The site on this bacterial RNA-binding S4 domain-containing protein mixes nonpolar side chains with lysines, arginines and a glutamate. A nanobody binding there has to cover greasy surface without stranding charged or polar groups away from water.

Target sequence: MRLDVFLKASGVIKRRSLANELCDRGLVSVNGAKGKAGRVLKEGDIVDVKVGMYKYKLEVLSLPERKVNRLTEENFRILEKSVEKVDG

Starting nanobody: QVQLQESGGGLVQPGGSLRLSCAASGDTDSILTVGWYRQSPGKQRELVATITDLGFTRHVYSVKGRFTISRENAKNAWYLQMNSLKPEDTGVYYCHALTVFGENSWGQGTQVTVSS

Structure prediction before any mutation:
């Protein structure tokens, strides 16, 4: 499953095009390296992503071979979720 | 980048009403949350109300039942309906947007004065 598809299907971001732009802006990492939108994820990968004021750390578990609209707790696990204060 | 422009401020008597408008331009599809803030003379800017891209609203206690935040169906404009205005509501009202990228945008503000 591509990183951008994973981010959308996990519910972290509402659209694949926004997930692509998050990747381009350096707001997504996989195993500590900048996450490219087209990167194919594997079981055990750690995805860090910043969306708005939220920071997520996700562990990739089992991924479906076919397209799905939403991933479940069988497919990934939220290791951390934090809120950053909005400046301004 | 998102740009915001407020309008609708003015002078009104206690008990009166005003409707503030916030128009957004630029990357409006990236907007996650819009809020209204206000700043009275000699005080810090404070939150008044927020609305999310899913339509969930929150209002601070001091304005609950009197003020209502809403979004235009086209999703490029937001409103603050202010009813039963009090002198303590006097201040500069700012529109704020938070994007999915964590960027904050502020309008220039619109003055609201509640005086007899």
């Amino acid at each position: 499953m591509r990183l951008d598809v994973f981010l959308k299907a996990s519910g972290v971001i509402k659209r694949r095009s926004l997930a692509n732009e998050l990747c381009d802006r350096g707001l997504v990492s996989v195993n500590g390296a900048k996450g490219k939108a087209g990167r194919v994820l594997k079981e055990g990968d750690i995805v860090d992503v910043k969306v708005g004021m939220y920071k997520y750390k996700l562990e990739v578990l089992s991924l479906p071979e076919r397209k799905v609209n939403r991933l479940t707790e069988e497919n990934f696990r939220i290791l951390e979720k934090s809120v950053e204060k909005v400046d301004g | 980048q998102v740009q915001l422009q407020e309008s609708g401020g003015g002078l009104v008597q206690p008990g009166g009403s005003l409707r503030l408008s916030c128009a957004a331009s630029g990357d409006t599809d990236s907007i996650l949350t819009v809020g209204w803030y206000r700043q009275s003379p000699g005080k810090q800017r404070e939150l008044v109300a927020t609305i999310t891209d899913l339509g969930f609203t929150r209002h601070v206690y001091s304005v609950k039942g009197r003020f209502t935040i809403s979004r235009e169906n086209a999703k490029n404009a937001w409103y603050l309906q202010m009813n039963s205005l009090k002198p303590e509501d006097t201040g500069v009202y700012y529109c704020h947007a938070l994007t999915v990228f964590g960027e904050n945008s502020w309008g220039q503000g619109t003055q609201v004065t509640v005086s007899s």

All structures were modelled, and every effect on binding reflects a computed assessment of the interface, with nothing measured. Numbering is sequential along each chain, without an antibody scheme. Substitutions always refer to the binder, and each step was built on and compared with the running best.

Initially, the binder's CDR3 supplied the nonpolar contacts: L98 lay against target M53, V100 against target L18 and V51, and F101 against target E21, L22, R25 and L27. Binder D29, D53 and E103 formed salt bridges with target R15, K14 and R25, respectively.

Step 1, L32A/L98Y/V100N, was predicted to be harmful. Binder L32 in CDR1 had only grazed target G52, but the other substitutions put polar groups where aliphatic side chains had met target M53, L18 and V51. That may have been costly, although no reliable pose emerged to show it.

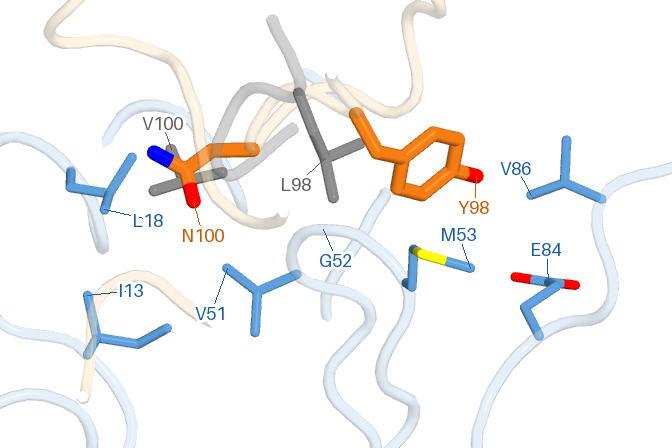
V100N and L98Y near target L18, V51 and M53, with old side chains gray, new ones orange and target residues blue. These views use one predicted model apiece and draw its polar contacts as dashes; the description keeps to bonds found in a majority of the models.

In step 2, I31V/L98V/F101Y lowered predicted affinity. Binder I31 had no stable contact to lose. Valine may have fallen short of target M53, or the added hydroxyl may have suited target L22 and L27 poorly, but the pose was too uncertain to tell.

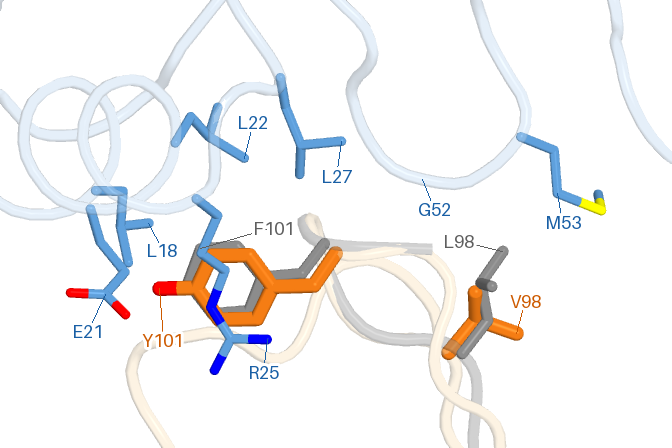
F101Y and L98V beside target L22, R25, L27 and M53.

Step 3, T52I/F56W/R58K/N104I, was predicted to stabilize the complex greatly and became the running best. The pose shifted, and two previously idle CDR2 positions joined the interface. Binder I52 met target M53, while W56 settled against target S10, G11, V12, Y56, F76 and I78, a largely nonpolar patch suited to an aromatic ring. Binder L32 and L54 also reached target Y54, whereas K58 and I104 made little or no contact. Binder D27 left the like-charged target E21, though framework R71 approached target K14. The added nonpolar burial plausibly drove the gain.

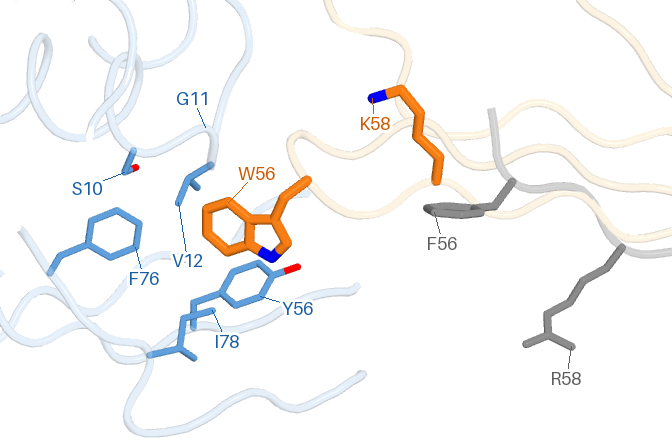
F56W and R58K with target V12, Y56, F76 and I78, the two binders superimposed.

With L54M/L98I/F101L/E103D in step 4, predicted affinity fell sharply. These conservative-looking substitutions reshaped side chains lying against target V51, Y54 and M53, removed the ring beside target L22, and shortened the acid paired with target R25. No dependable pose remained to identify the cause.

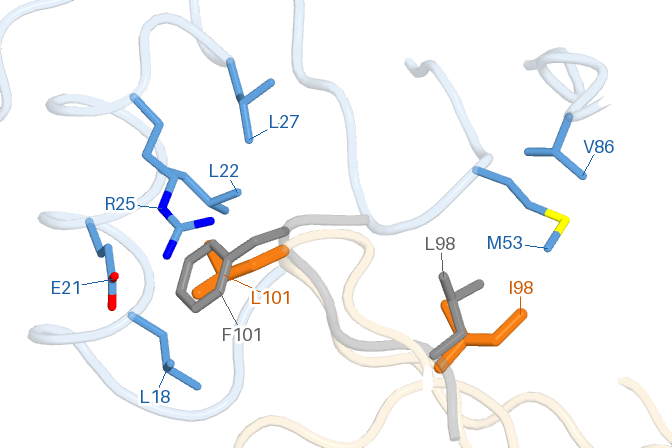
F101L and L98I near target L22, R25 and M53.

Step 5, L32N/L54Y/W56F, raised predicted affinity substantially and became the running best. Where leucine had touched target V51 and Y54, binder Y54 lay against target I13, K14 and V51 and hydrogen-bonded to the K14 backbone. Binder F56 covered the same patch as tryptophan had, and N32 moved from target Y54 to G52. Binder T57 gained a hydrogen bond to target K81, while binder D53 lost its salt bridge. Tyrosine's combination of ring and hydroxyl offered an attractive explanation, though it was not tested alone.

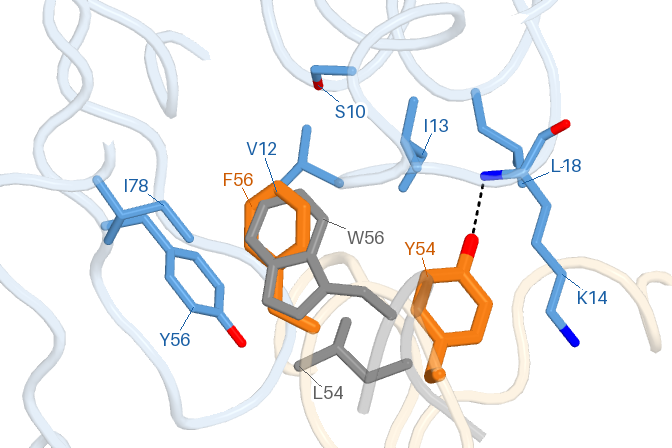
W56F and L54Y among target V12, I13, K14 and Y56.

Step 6, S30V/I52M/F56Y/F101Y, was predicted to be very harmful. Binder S30 had only brushed target L18, and I52 had rested on target Y54. Both phenylalanines gained hydroxyls, which are costly to bury without a partner, but the model could not place the variant confidently.

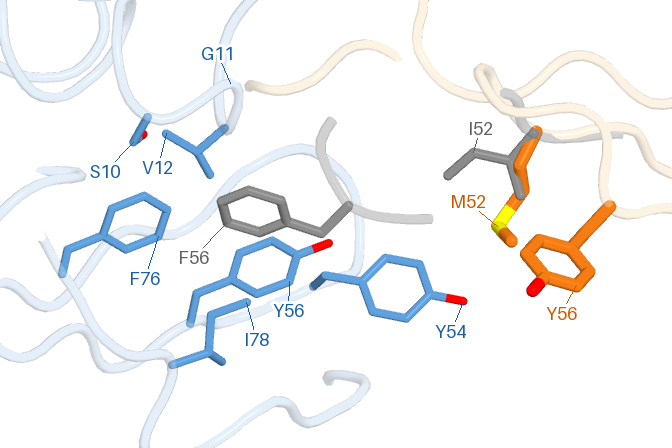
F56Y and I52M by target V12, Y54, Y56 and F76, the designs superimposed.

Predicted affinity dropped steeply with S30N/G55L/F101N in step 7, and no convincing pose was found. Leucine added bulk where binder G55 had skimmed target G11 and V12. Asparagine at 101 was probably too small and polar to replace a ring against target L18 and L22.

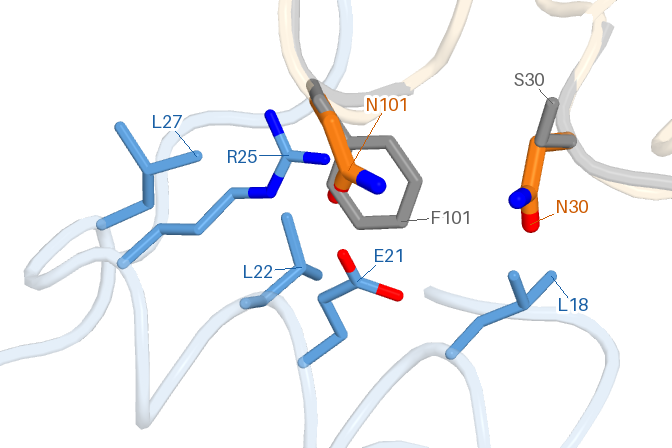
F101N and S30N near target L18, E21 and L22, the designs superimposed.

In step 8, D53G/G55S/F101H/G102D was predicted to destabilize the complex severely. Binder D53, G55 and G102 had made only glancing contacts, but exchanging glycines alters the shapes a loop can adopt. Histidine also offered target L22 a more polar ring. With the pose unresolved, both explanations remained tentative.

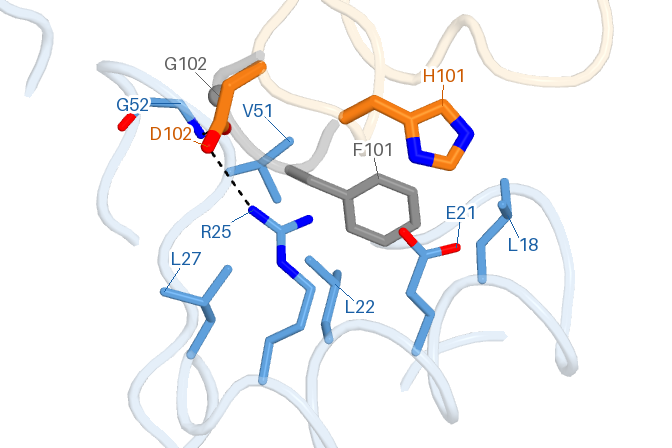
F101H and G102D beside target L22, R25 and G52.

Step 9, D29L/D53S/Y54Q, gave much lower predicted affinity and no trustworthy pose. Leucine could not replace the salt bridge from CDR1 to target R15. Glutamine could still form hydrogen bonds, but lacked the flat face that tyrosine had presented to target I13 and V51.

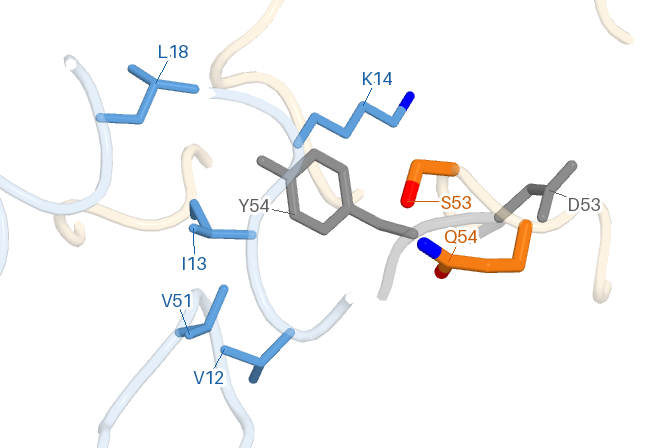
Y54Q and D53S near target I13, K14 and V51, the designs superimposed.

Y54I/F56E/T57Q, step 10, was predicted to be highly harmful. It removed both CDR2 rings and the threonine that hydrogen-bonded to target Y56 and K81. A carboxylate facing target V12, F76 and I78 seemed especially unsuitable, although the variant's placement was uncertain.

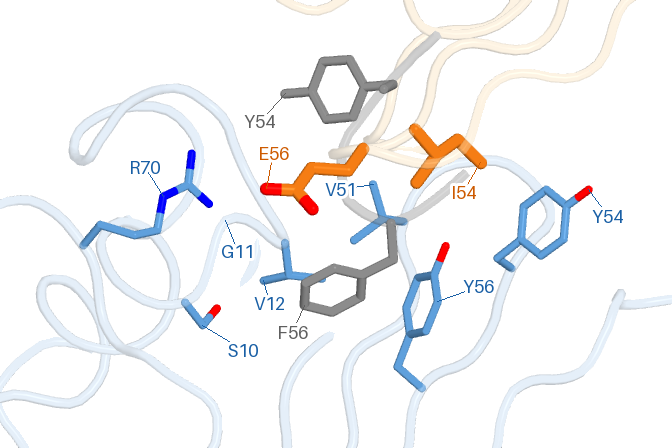
F56E and Y54I by target V12, V51 and Y56, the designs superimposed.

Predicted affinity decreased greatly in step 11, Y54F/F101I/G102N. Binder F54 kept tyrosine's packing partners but lost the hydrogen bond to the target K14 backbone, consistent with a role for the hydroxyl. However, binder I101 also lost target L18 and L22, and V100 lost target I13. New contacts from binder N102 to target G52, and from binder F56 to target Y56 through a backbone hydrogen bond, apparently did not compensate.

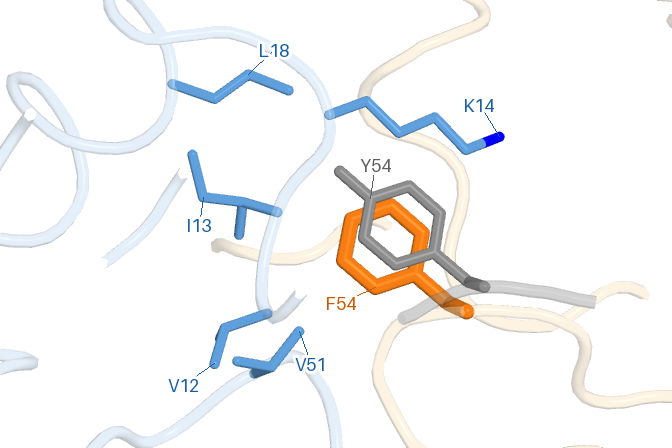
Y54F next to target I13, K14 and V51.

Step 12, D29Y/F56M/F101L/E103D, was predicted to destabilize the complex markedly. Binder Y29 still touched target R15, without the salt bridge, and M56 no longer reached target S10 or F76. Binder L101 ceded target L18 to V100 but gained a backbone hydrogen bond with target R25, whose salt bridge survived with D103. The lost charge pair and reduced coverage probably outweighed these gains.

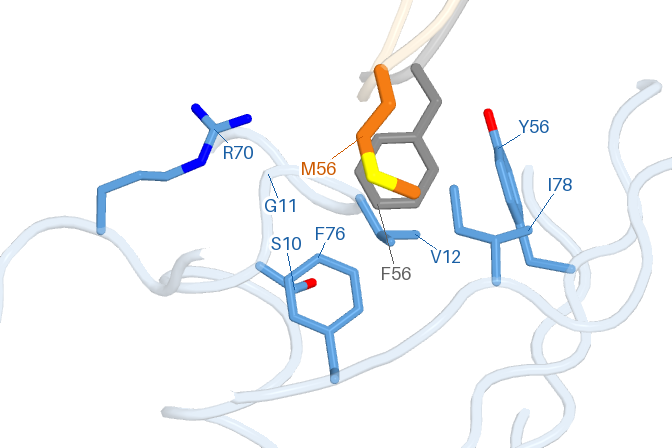
F56M facing target S10, V12, Y56 and F76.

For D29S/I52F/F101H/G102D in step 13, predicted affinity was far lower. Serine gave up the charge that paired with target R15, phenylalanine added bulk beside target Y54, and the CDR3 substitutions repeated those of step 8. Without a credible pose, their effects could not be separated.

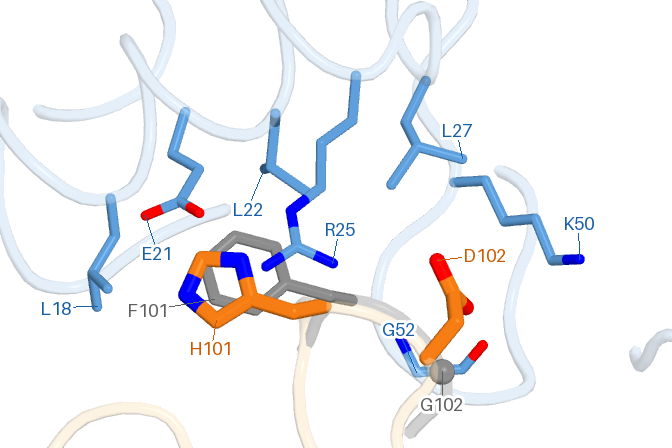
F101H and G102D near target L22, R25 and G52, the designs superimposed.

Step 14, N32L/I52T/Y54L, caused a large decrease in predicted affinity. Restoring these starting residues shifted the pose: binder T52 and L54 had no stable contacts, and L32 just grazed target G52. Binder D53 regained its salt bridge, but D27 again approached target E21. Although unchanged, binder F56 lost target S10, G11 and V12, suggesting that its seating depended on the surrounding residues.

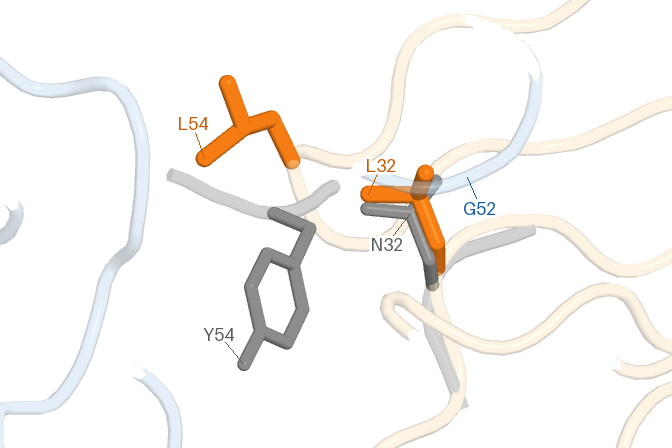
Y54L and N32L with target G52, the two binders superimposed.

In step 15, Y54T/V100F/F101N was predicted to do considerable harm, and the model settled on no clear pose. Small polar residues replaced two contacting rings. Phenylalanine at 100 may also have crowded target I13 and V51, straining the adjacent hydrogen bond between the binder's backbone and that of target G52.

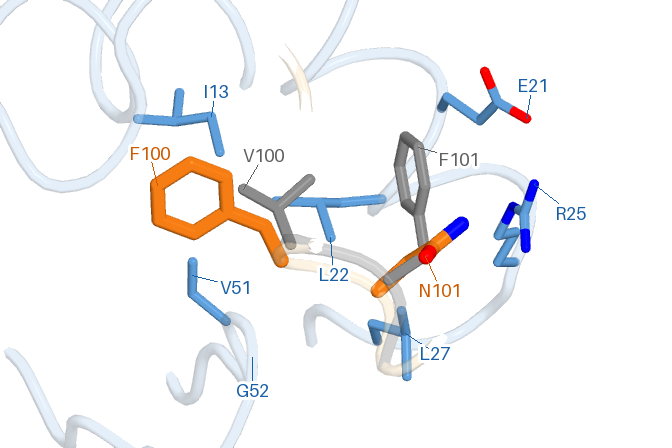
V100F and F101N among target I13, L22 and V51, the designs superimposed.

D29L/T57S/L98F/F101Y lowered predicted affinity drastically in step 16. It removed the charge facing target R15, trimmed the threonine lying on target Y54, and enlarged the side chains against target M53 and L22. No reliable pose showed which mattered.

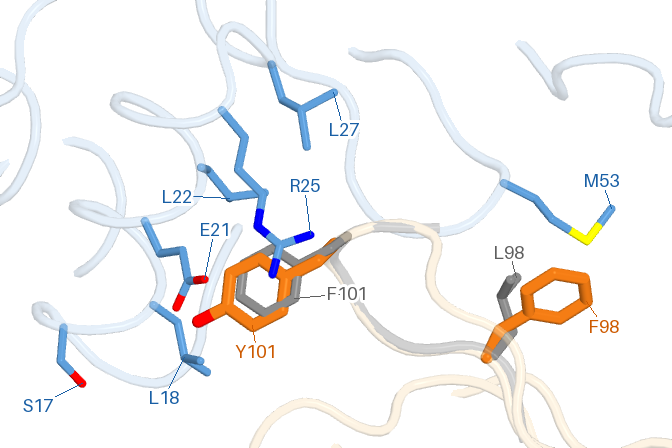
F101Y and L98F beside target L18, L22 and M53, the designs superimposed.

Step 17, S30F/I52T/F56M/E103L, was predicted to destabilize the complex strongly, leaving its arrangement uncertain. Leucine could not form a salt bridge with target R25, and a bulky ring replaced the serine near target L18. Threonine at 52 and methionine at 56 had each accompanied reduced contact in earlier variants.

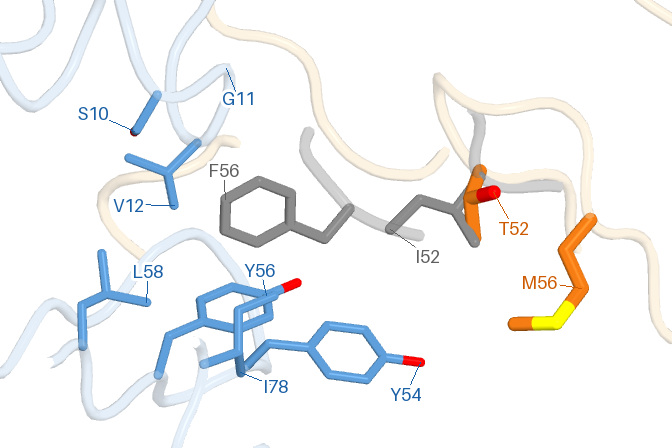
F56M and I52T near target V12, Y54 and Y56, the designs superimposed.

Predicted affinity decreased with I52L/Y54L/G55S in step 18. Binder L52 retained target Y54, and S55 packed against target V12 and Y56 while hydrogen-bonding to the V12 backbone. Binder L54, however, touched target V51 and Y54, giving up target I13 and K14. Serine's new contacts may have offset only part of that loss.

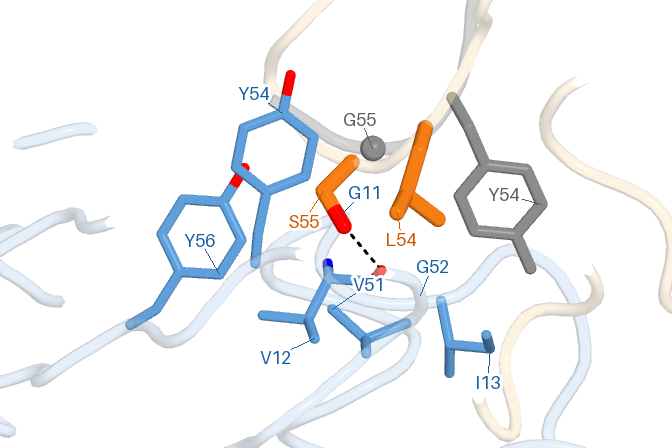
Y54L and G55S by target V12, I13, V51 and Y54.

Step 19, Y54H/G55V/F56M, was predicted to be very harmful. Binder H54 kept target V51 and hydrogen-bonded to the target V12 backbone, but lost target I13 and K14. Binder V55 met target G11 and K14, and F101 gained target L27, while M56 again missed target S10 and F76. The new contacts seemingly could not replace the two larger rings.

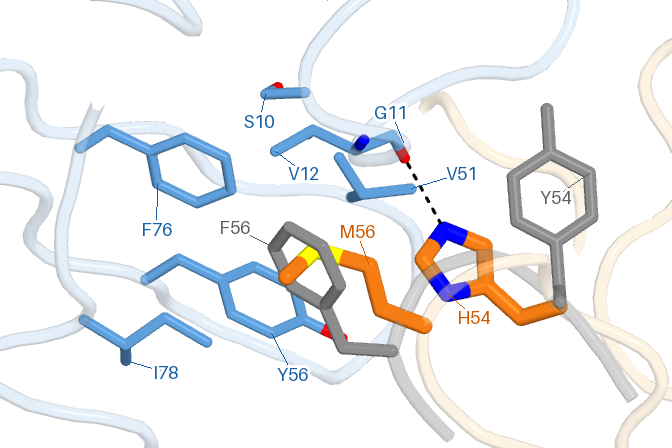
F56M and Y54H with target V12, V51, Y56 and F76.

The overall best was the design from step 5, which carried L32N/T52I/L54Y/R58K/N104I relative to the start. It had a confidently modelled interface and far higher predicted affinity.

Final nanobody: QVQLQESGGGLVQPGGSLRLSCAASGDTDSINTVGWYRQSPGKQRELVATIIDYGFTKHVYSVKGRFTISRENAKNAWYLQMNSLKPEDTGVYYCHALTVFGEISWGQGTQVTVSS

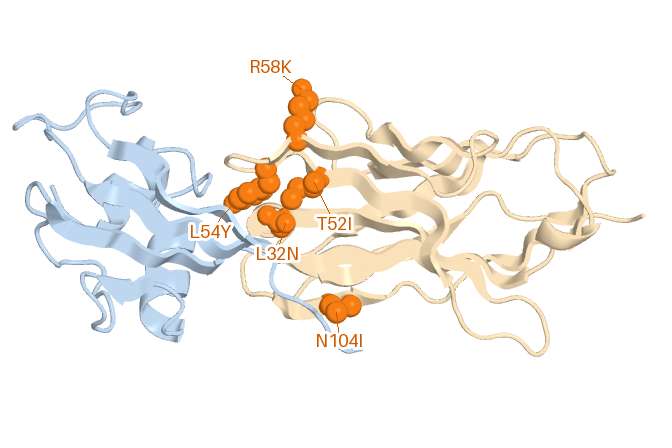
The final complex, with the target pale blue, the binder pale orange and side chains that differ from the start as orange spheres.

Because substitutions always came in groups, the preferences at individual positions remained inferences. In CDR2, the predictions favored tyrosine at 54, covering target I13 and V51 while bonding to the K14 backbone, and an aromatic ring at 56 on the patch around target V12, Y56, F76 and I78. Binder I52 and the hydrogen-bonding T57 supported these, with glycine at 55 between the rings and N32 from CDR1 on target G52. In CDR3, they favored aliphatic L98 and V100 against target M53, I13 and V51, and phenylalanine at 101 against target L18, E21, L22 and R25. Acids at binder 29 and 103 complemented target R15 and R25. The predictions argued against shrinking the contacting rings to flexible or small side chains, placing unpartnered polar groups on nonpolar patches, and giving up those two salt bridges.